Substitutions in a minibinder against an HPF/RaiA family protein

The target is an HPF/RaiA family ribosome-associated protein from Rhodocyclaceae.

Target sequence: MKVEVQAKGLSAATFFRQHARKRMNVALGRFRDSVQTITVHLSDINGPRGGADKLCRIVVRLKNSSLVVIEELGDDIFKVIDKVADRVHQSVSRQVGRVNRAARGQHRTITQLQLLPEAV

Starting binder sequence: MSAEEYIRRLERLIEILSRLVNRAERMEDAKRLIAIAERYLERADRVAEGLHRAMEEDPNADEARARRLAFRLHRLQSRLKRVKARNA

Every structure and every effect on binding described here is a computed estimate, and none has been measured.

Variant 1. We begin with p.Ile34Val, p.Phe71Val and p.Gln77Glu. Ile34, in the binder's second helix, has no steady contact with the target. In the third helix, Phe71 rests against target Asp76, while Gln77 lies along the target's Gly9–Ser11 loop, hydrogen bonding to Ser11 and to the Gly9 and Ser11 backbone. The variant is predicted to bind worse than the starting design, which remains the current lead. Val71 meets target Phe78 instead, and Glu77 holds Ser11 but lets go of Gly9 and Leu10. Hydrogen bonds from binder Asp45 to target Ser11 and binder His74 to target Lys54 also disappear. A looser hold on the loop may matter, but we cannot single out a substitution.

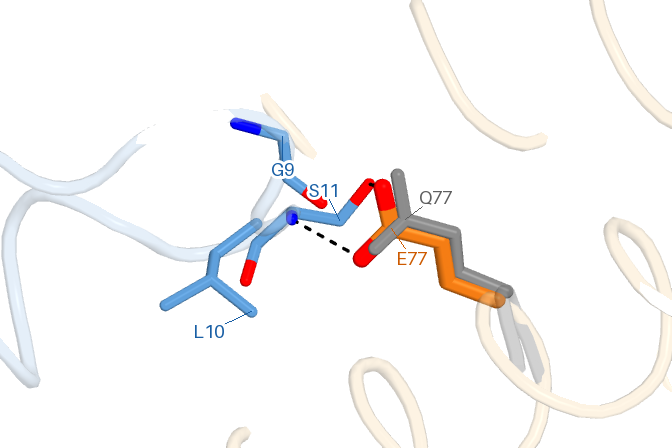
The p.Gln77Glu site with target Gly9, Leu10 and Ser11, showing the old side chain in gray, the new one in orange and target residues in blue. Dashes in these pictures mark polar contacts in a single prediction; the text follows the consensus of the predictions, so the two can differ.

Variant 2. Next comes p.Ala70Val, at a third-helix position that touches Phe15 on a target helix. This is predicted to be very harmful, and we keep the alanine. No reliable bound arrangement emerges, so we have no new contacts to inspect. Perhaps a branched side chain lacks room among these particular neighbors.

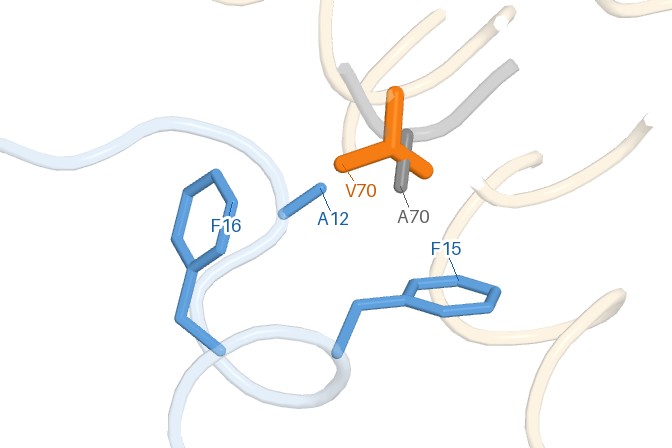
The p.Ala70Val site with target Ala12, Phe15 and Phe16.

Variant 3. With p.Glu49Phe, an aromatic ring replaces a second-helix glutamate that only grazes target Thr14. The variant scores below the current lead and is set aside. The ring gets no better purchase on Thr14, and binder Asp45 loses its hydrogen bond to target Ser11. We may be giving up a polar group without burying its replacement.

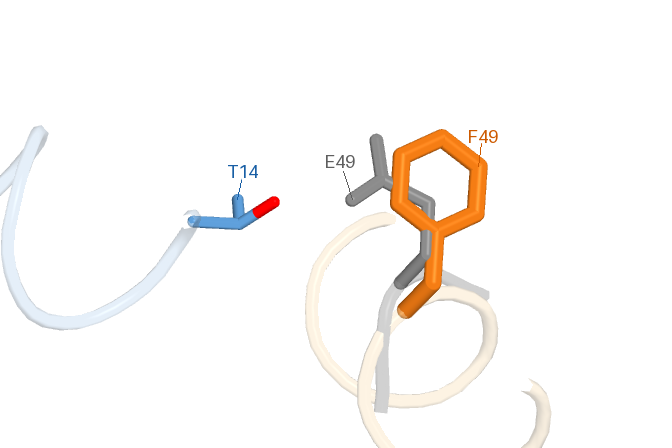
The p.Glu49Phe site with target Thr14.

Variant 4. Now we take p.Gln77Glu alone, changing the amide that contacts target Gly9, Leu10 and Ser11 into a carboxylate. Predicted binding is much weaker, so Gln77 stays. The complex cannot be modelled with confidence. Glutamine can both donate and accept hydrogen bonds, whereas charged glutamate only accepts them, and in this setting the donor may be needed.

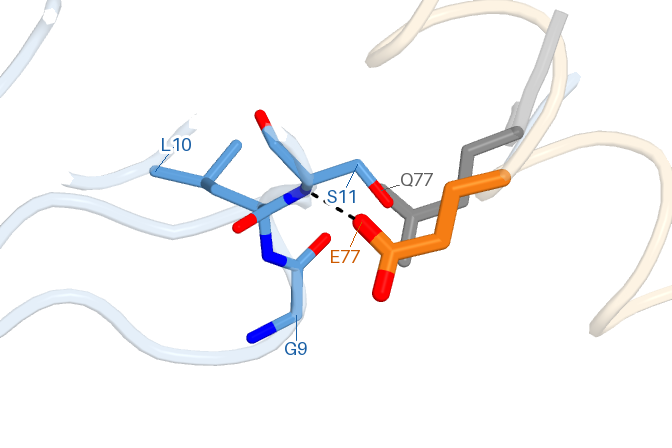
The p.Gln77Glu site with target Gly9, Leu10 and Ser11.

Variant 5. Here we combine p.Asp45Thr, p.Ala48Tyr and p.Ala85Met. In the second helix, Asp45 hydrogen bonds to target Ser11 and the Ala12 backbone, and Ala48 brushes target Phe15. Ala85, near the binder's end, has no lasting contact. The combination is predicted to bind far worse and is dropped. Its placement on the target is uncertain. Loss of the aspartate's bonds or crowding by tyrosine could be responsible, and we cannot separate them.

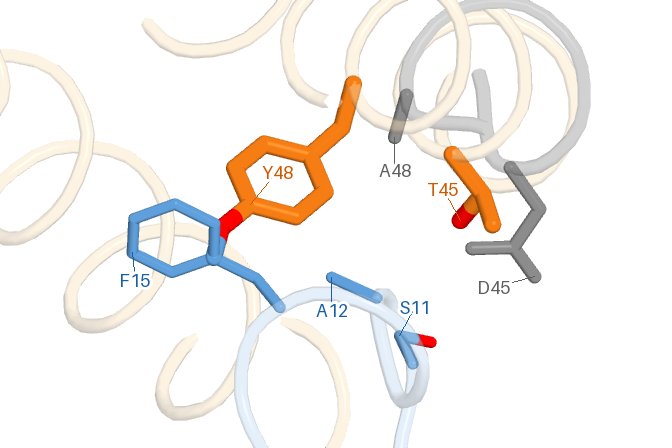
The p.Asp45Thr and p.Ala48Tyr sites with target Ser11, Ala12 and Phe15.

Variant 6. We turn to p.His52Phe, in the second helix, where histidine lies against Thr14, Phe15 and Gln18 of the target helix. The variant is predicted to bind more tightly and becomes the current lead. Phenylalanine touches the same residues. The gain therefore probably comes from the character of the contact, since a nonpolar ring is easier to bury beside Phe15 than a polar imidazole.

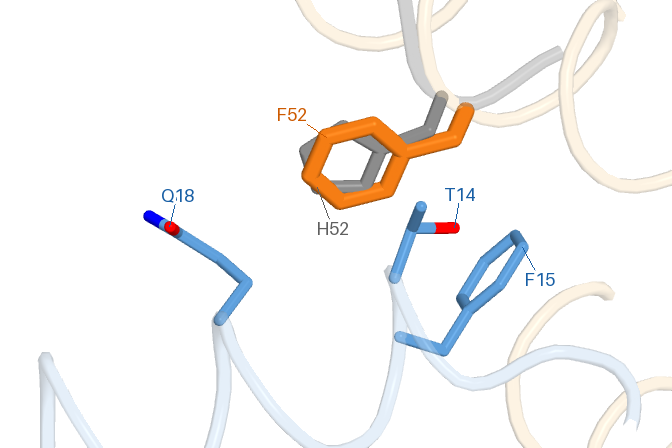
The p.His52Phe site with target Thr14, Phe15 and Gln18.

Variant 7. The substitution p.Arg82Ala shortens a side chain late in the third helix. In the current lead, this arginine reaches a target loop, hydrogen bonding to Asn46, touching Gly50 and forming a salt bridge with Asp53. The variant scores far below the lead, and arginine is retained. Alanine manages only a glancing contact with target Pro48. It has neither the reach nor the positive charge, which likely explains the loss.

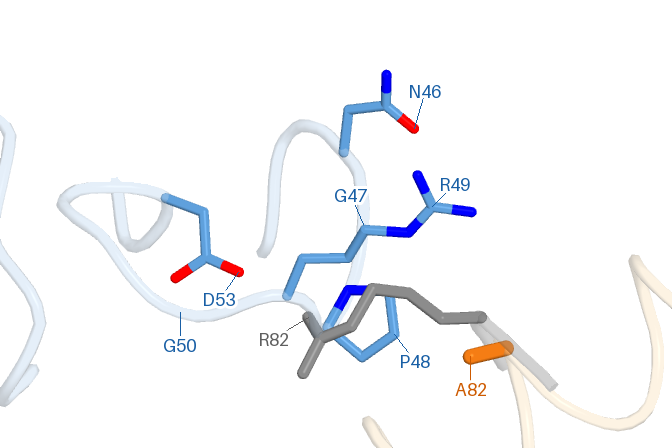
The p.Arg82Ala site with target Asn46, Gly47, Pro48, Arg49, Gly50 and Asp53.

Variant 8. In p.Asp45Phe, we exchange the aspartate that hydrogen bonds to target Ser11 and the Ala12 backbone for a ring. This is predicted to bind much more weakly, leaving the lead unchanged. No convincing complex is found. Phenylalanine cannot supply those bonds and may be too bulky beside the loop. The earlier variant containing Thr45 also fits a preference for aspartate, though it carries other changes.

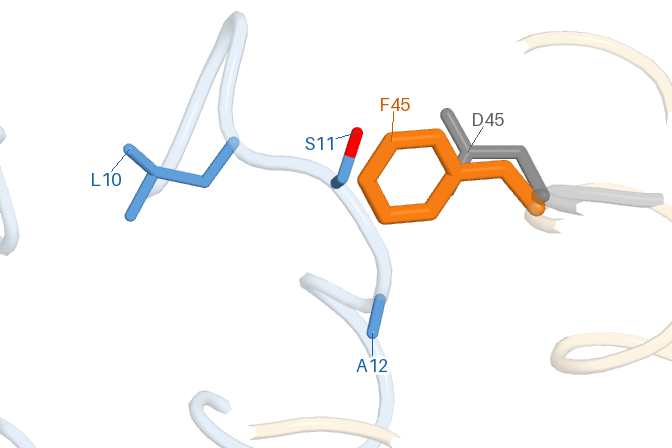
The p.Asp45Phe variant laid onto the earlier design's pose, with target Leu10, Ser11 and Ala12.

Variant 9. Next is p.Glu49Tyr, again replacing the glutamate that skims target Thr14. The substitution is predicted to be harmless but no real help, so it is not adopted. Tyrosine settles against Thr14, while binder Asp45 loses both its hydrogen bond and its packing with target Ser11. The gain and the loss may roughly cancel.

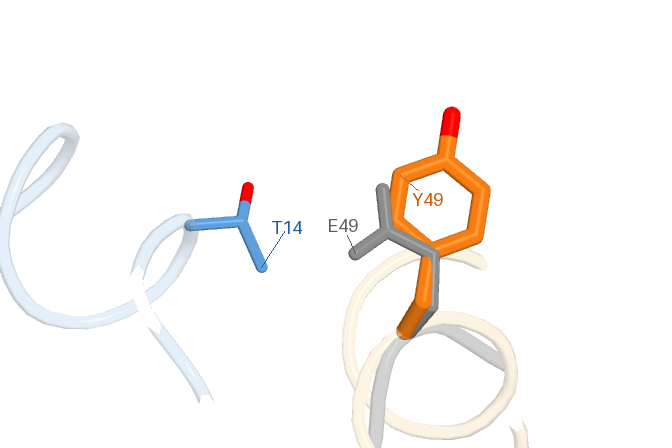
The p.Glu49Tyr site with target Thr14.

Variant 10. With p.Ser78Gln, we lengthen a third-helix serine that hydrogen bonds to Asp44 and Lys54 on the target's strands. The variant is predicted to bind far worse, and serine stays. The binder has no dependable modelled position. Glutamine is polar too, so the likely difficulty is length: it may overshoot partners that a short hydroxyl side chain just reaches.

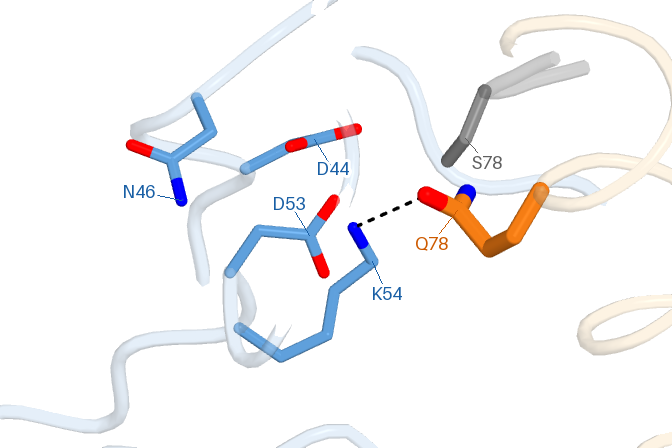
The p.Ser78Gln site with target Asp44, Asn46, Asp53 and Lys54.

Variant 11. The substitution p.Glu49Ile puts a branched hydrocarbon where glutamate lightly touches target Thr14. It is predicted to be harmful and is not kept. Isoleucine hardly reaches Thr14, and binder Asp45 again loses its contacts with target Ser11. Every replacement here has disturbed that pairing, and only tyrosine seems to offer enough packing to compensate.

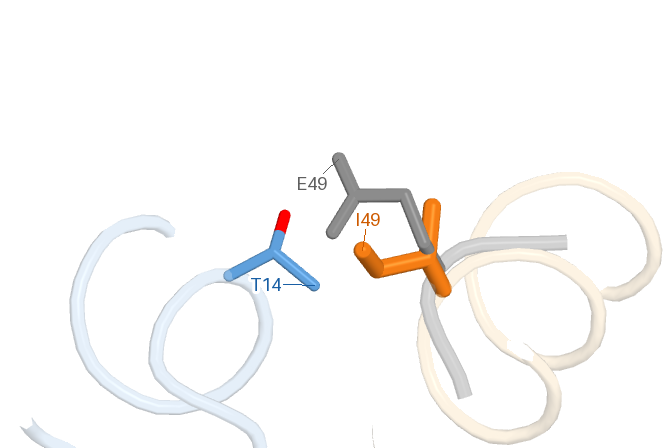
The p.Glu49Ile site with target Thr14.

Variant 12. We now try p.Phe71Val by itself, replacing the ring that lies against target Asp76. The variant scores above the current lead and takes its place. Valine contacts target Phe78, binder Ala70 gains target Phe16, and binder Arg75 hydrogen bonds to the backbone of target Asp75, although binder His74 loses its bond to target Lys54. The smaller side chain probably lets the helix settle against the aromatic surface, a more suitable partner than an aspartate.

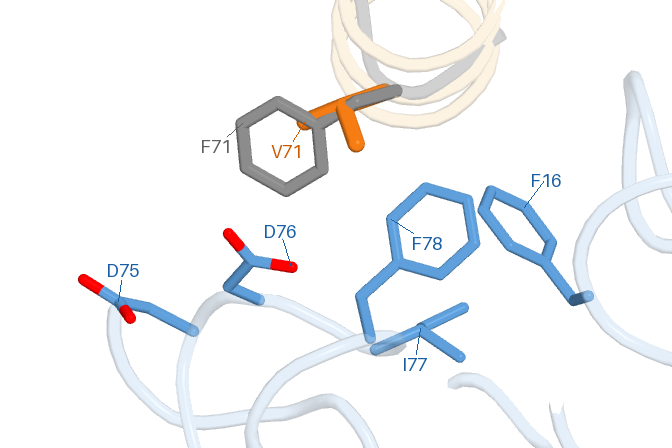
The p.Phe71Val site with target Phe16, Asp75, Asp76, Ile77 and Phe78.

Variant 13. In the first helix, p.Ile7Gln changes a residue with no steady target contact. Predicted binding is essentially unchanged, and we keep the current lead. Glutamine makes no lasting contact either, as we might expect away from the interface.

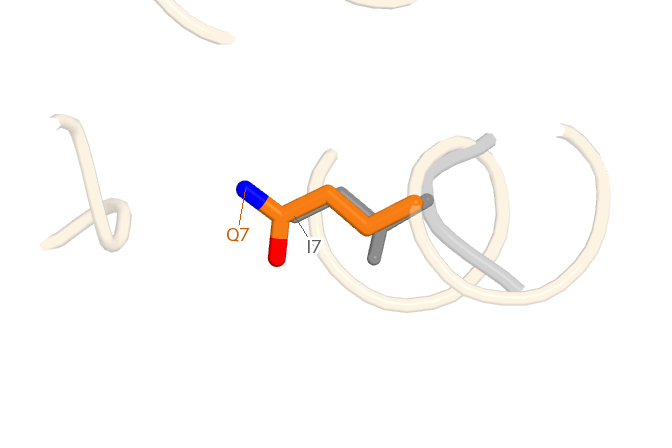
The p.Ile7Gln site, with no target residue close enough to be drawn.

Variant 14. We return to p.Gln77Glu, now alongside Phe52 and Val71, where the glutamine still contacts target Gly9, Leu10 and Ser11. The variant is predicted to bind much more weakly and is set aside. Glutamate keeps Leu10 and Ser11 but loses the Gly9 backbone bond, which binder Lys81 picks up. Binder Asp45 loses its bond to target Ser11, and binder Arg82 leaves target Gly50. With these neighbors, a second carboxylate near Ser11 may be costly.

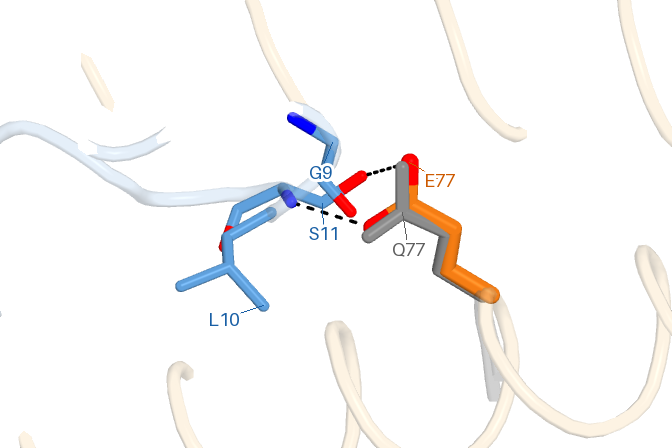
The p.Gln77Glu site with target Gly9, Leu10 and Ser11.

Variant 15. This variant joins p.Glu11Gln, p.Gln77Glu and p.Ala85Arg. Binder Glu11, in the first helix, and Ala85 have no steady target contacts, while Gln77 holds the Gly9–Ser11 loop. Together they are predicted to bind worse, so the lead stands. Gln11 remains out of contact, and Glu77 again loses Gly9 as binder Asp45 loses its Ser11 bond. Arg85 and the backbone of binder Ser78 gain hydrogen bonds to target Asn46. These may explain why the setback is smaller than with Glu77 alone, though Arg85 is not tested separately.

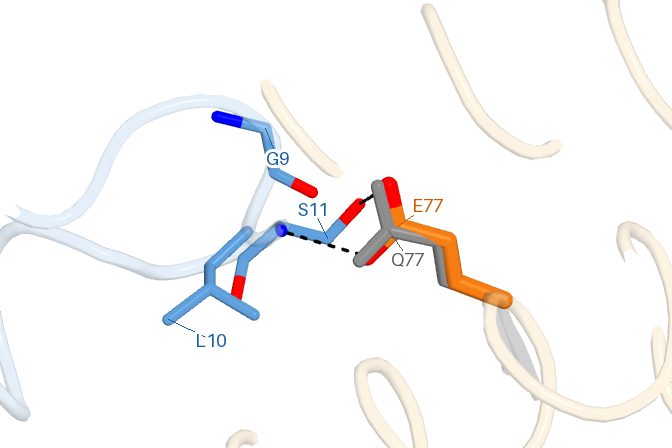
The p.Gln77Glu site with target Gly9, Leu10 and Ser11.

Variant 16. Here p.Ala70Val, p.His74Ser and p.Gln77Glu fall along one face of the third helix. Ala70 touches target Phe15 and Phe16, His74 lies against target Leu10, Phe16, Asp44 and Lys54, and Gln77 holds the Gly9–Ser11 loop. The combination is predicted to bind better and becomes the current lead. Val70 contacts target Ala12, Phe15, Phe16 and Phe78, Ser74 only brushes Phe16 and Lys54, and Glu77 keeps Leu10 and Ser11. Binder Glu49 gains a hydrogen bond to target Thr14, and binder Arg75 a salt bridge with target Asp75. Asp45 loses its Ser11 bond, and binder Ala66 and Leu73 lose contact. Removing histidine's bulk may make room for valine and ease the fit of glutamate, each very harmful alone in earlier predictions, but the credit belongs to the set.

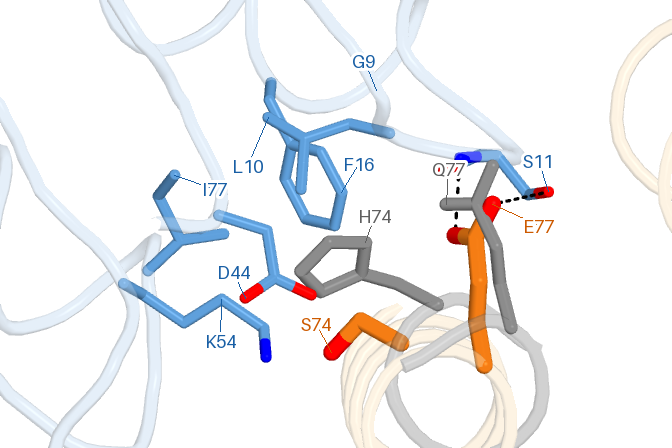
The p.Gln77Glu and p.His74Ser sites with target Gly9, Leu10, Ser11, Phe16, Asp44, Lys54 and Ile77.

Variant 17. With p.Val70Trp, we enlarge the residue nestled among target Ala12, Phe15, Phe16 and Phe78. The variant scores far below the current lead, and valine stays. Tryptophan touches the phenylalanines but loses Ala12. Binder Leu51 and Met55 come away from Phe15, and Asp45 loses its bond to the Ala12 backbone. The large ring probably wedges the second helix away from the target.

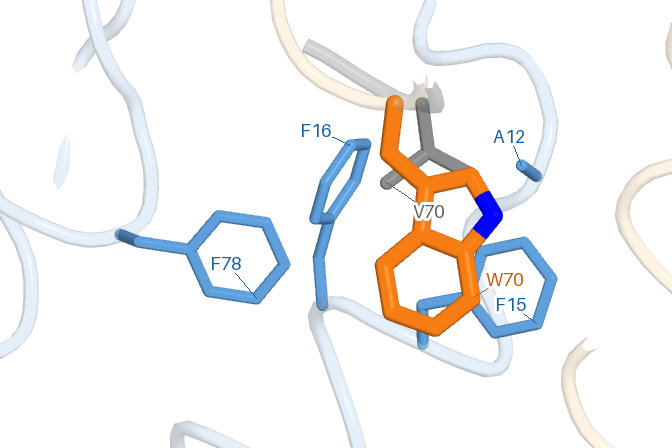
The p.Val70Trp site with target Ala12, Phe15, Phe16 and Phe78.

The best design overall is variant 16, carrying p.His52Phe, p.Ala70Val, p.Phe71Val, p.His74Ser and p.Gln77Glu. It is predicted to bind far better than the starting design, with a confidently modelled interface.

Final binder sequence: MSAEEYIRRLERLIEILSRLVNRAERMEDAKRLIAIAERYLERADRVAEGLFRAMEEDPNADEARARRLVVRLSRLESRLKRVKARNA

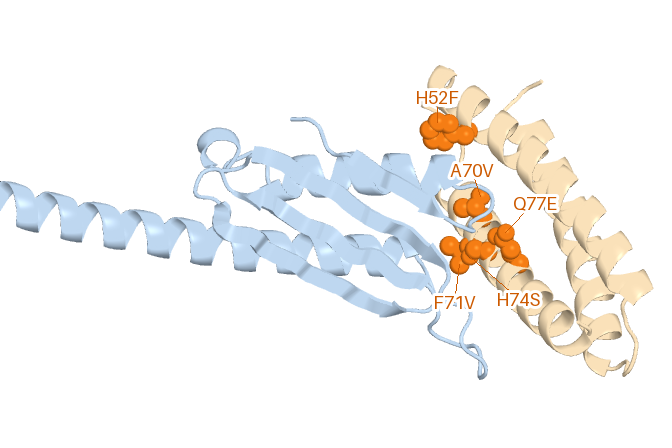
The whole final complex, with the target in pale blue, the binder in pale orange and side chains that differ from the start as orange spheres.

So what does this target want? The predictions favor closely fitted nonpolar side chains over its Phe15, Phe16 and Phe78: an aromatic ring at binder position 52, flanked by Leu51 and Met55, and compact valines at 70 and 71. Around that patch they favor polar partners, with binder Asp45 at the Ala12 backbone, a short Ser78 between target Asp44 and Lys54, and a long, positive Arg82 reaching target Asp53. Binder Glu49 and Arg75 add polar contacts with target Thr14 and Asp75.

Position 77 calls for a hydrogen-bonding side chain at target Ser11. Glutamate there and valine at 70 are favored only in the combination that includes the small Ser74. The predictions argue against large rings at 45 or 70, glutamine at 78, alanine at 82, and hydrophobic residues at 49 that gain no packing. Above all, they favor judging neighboring positions on the third helix together.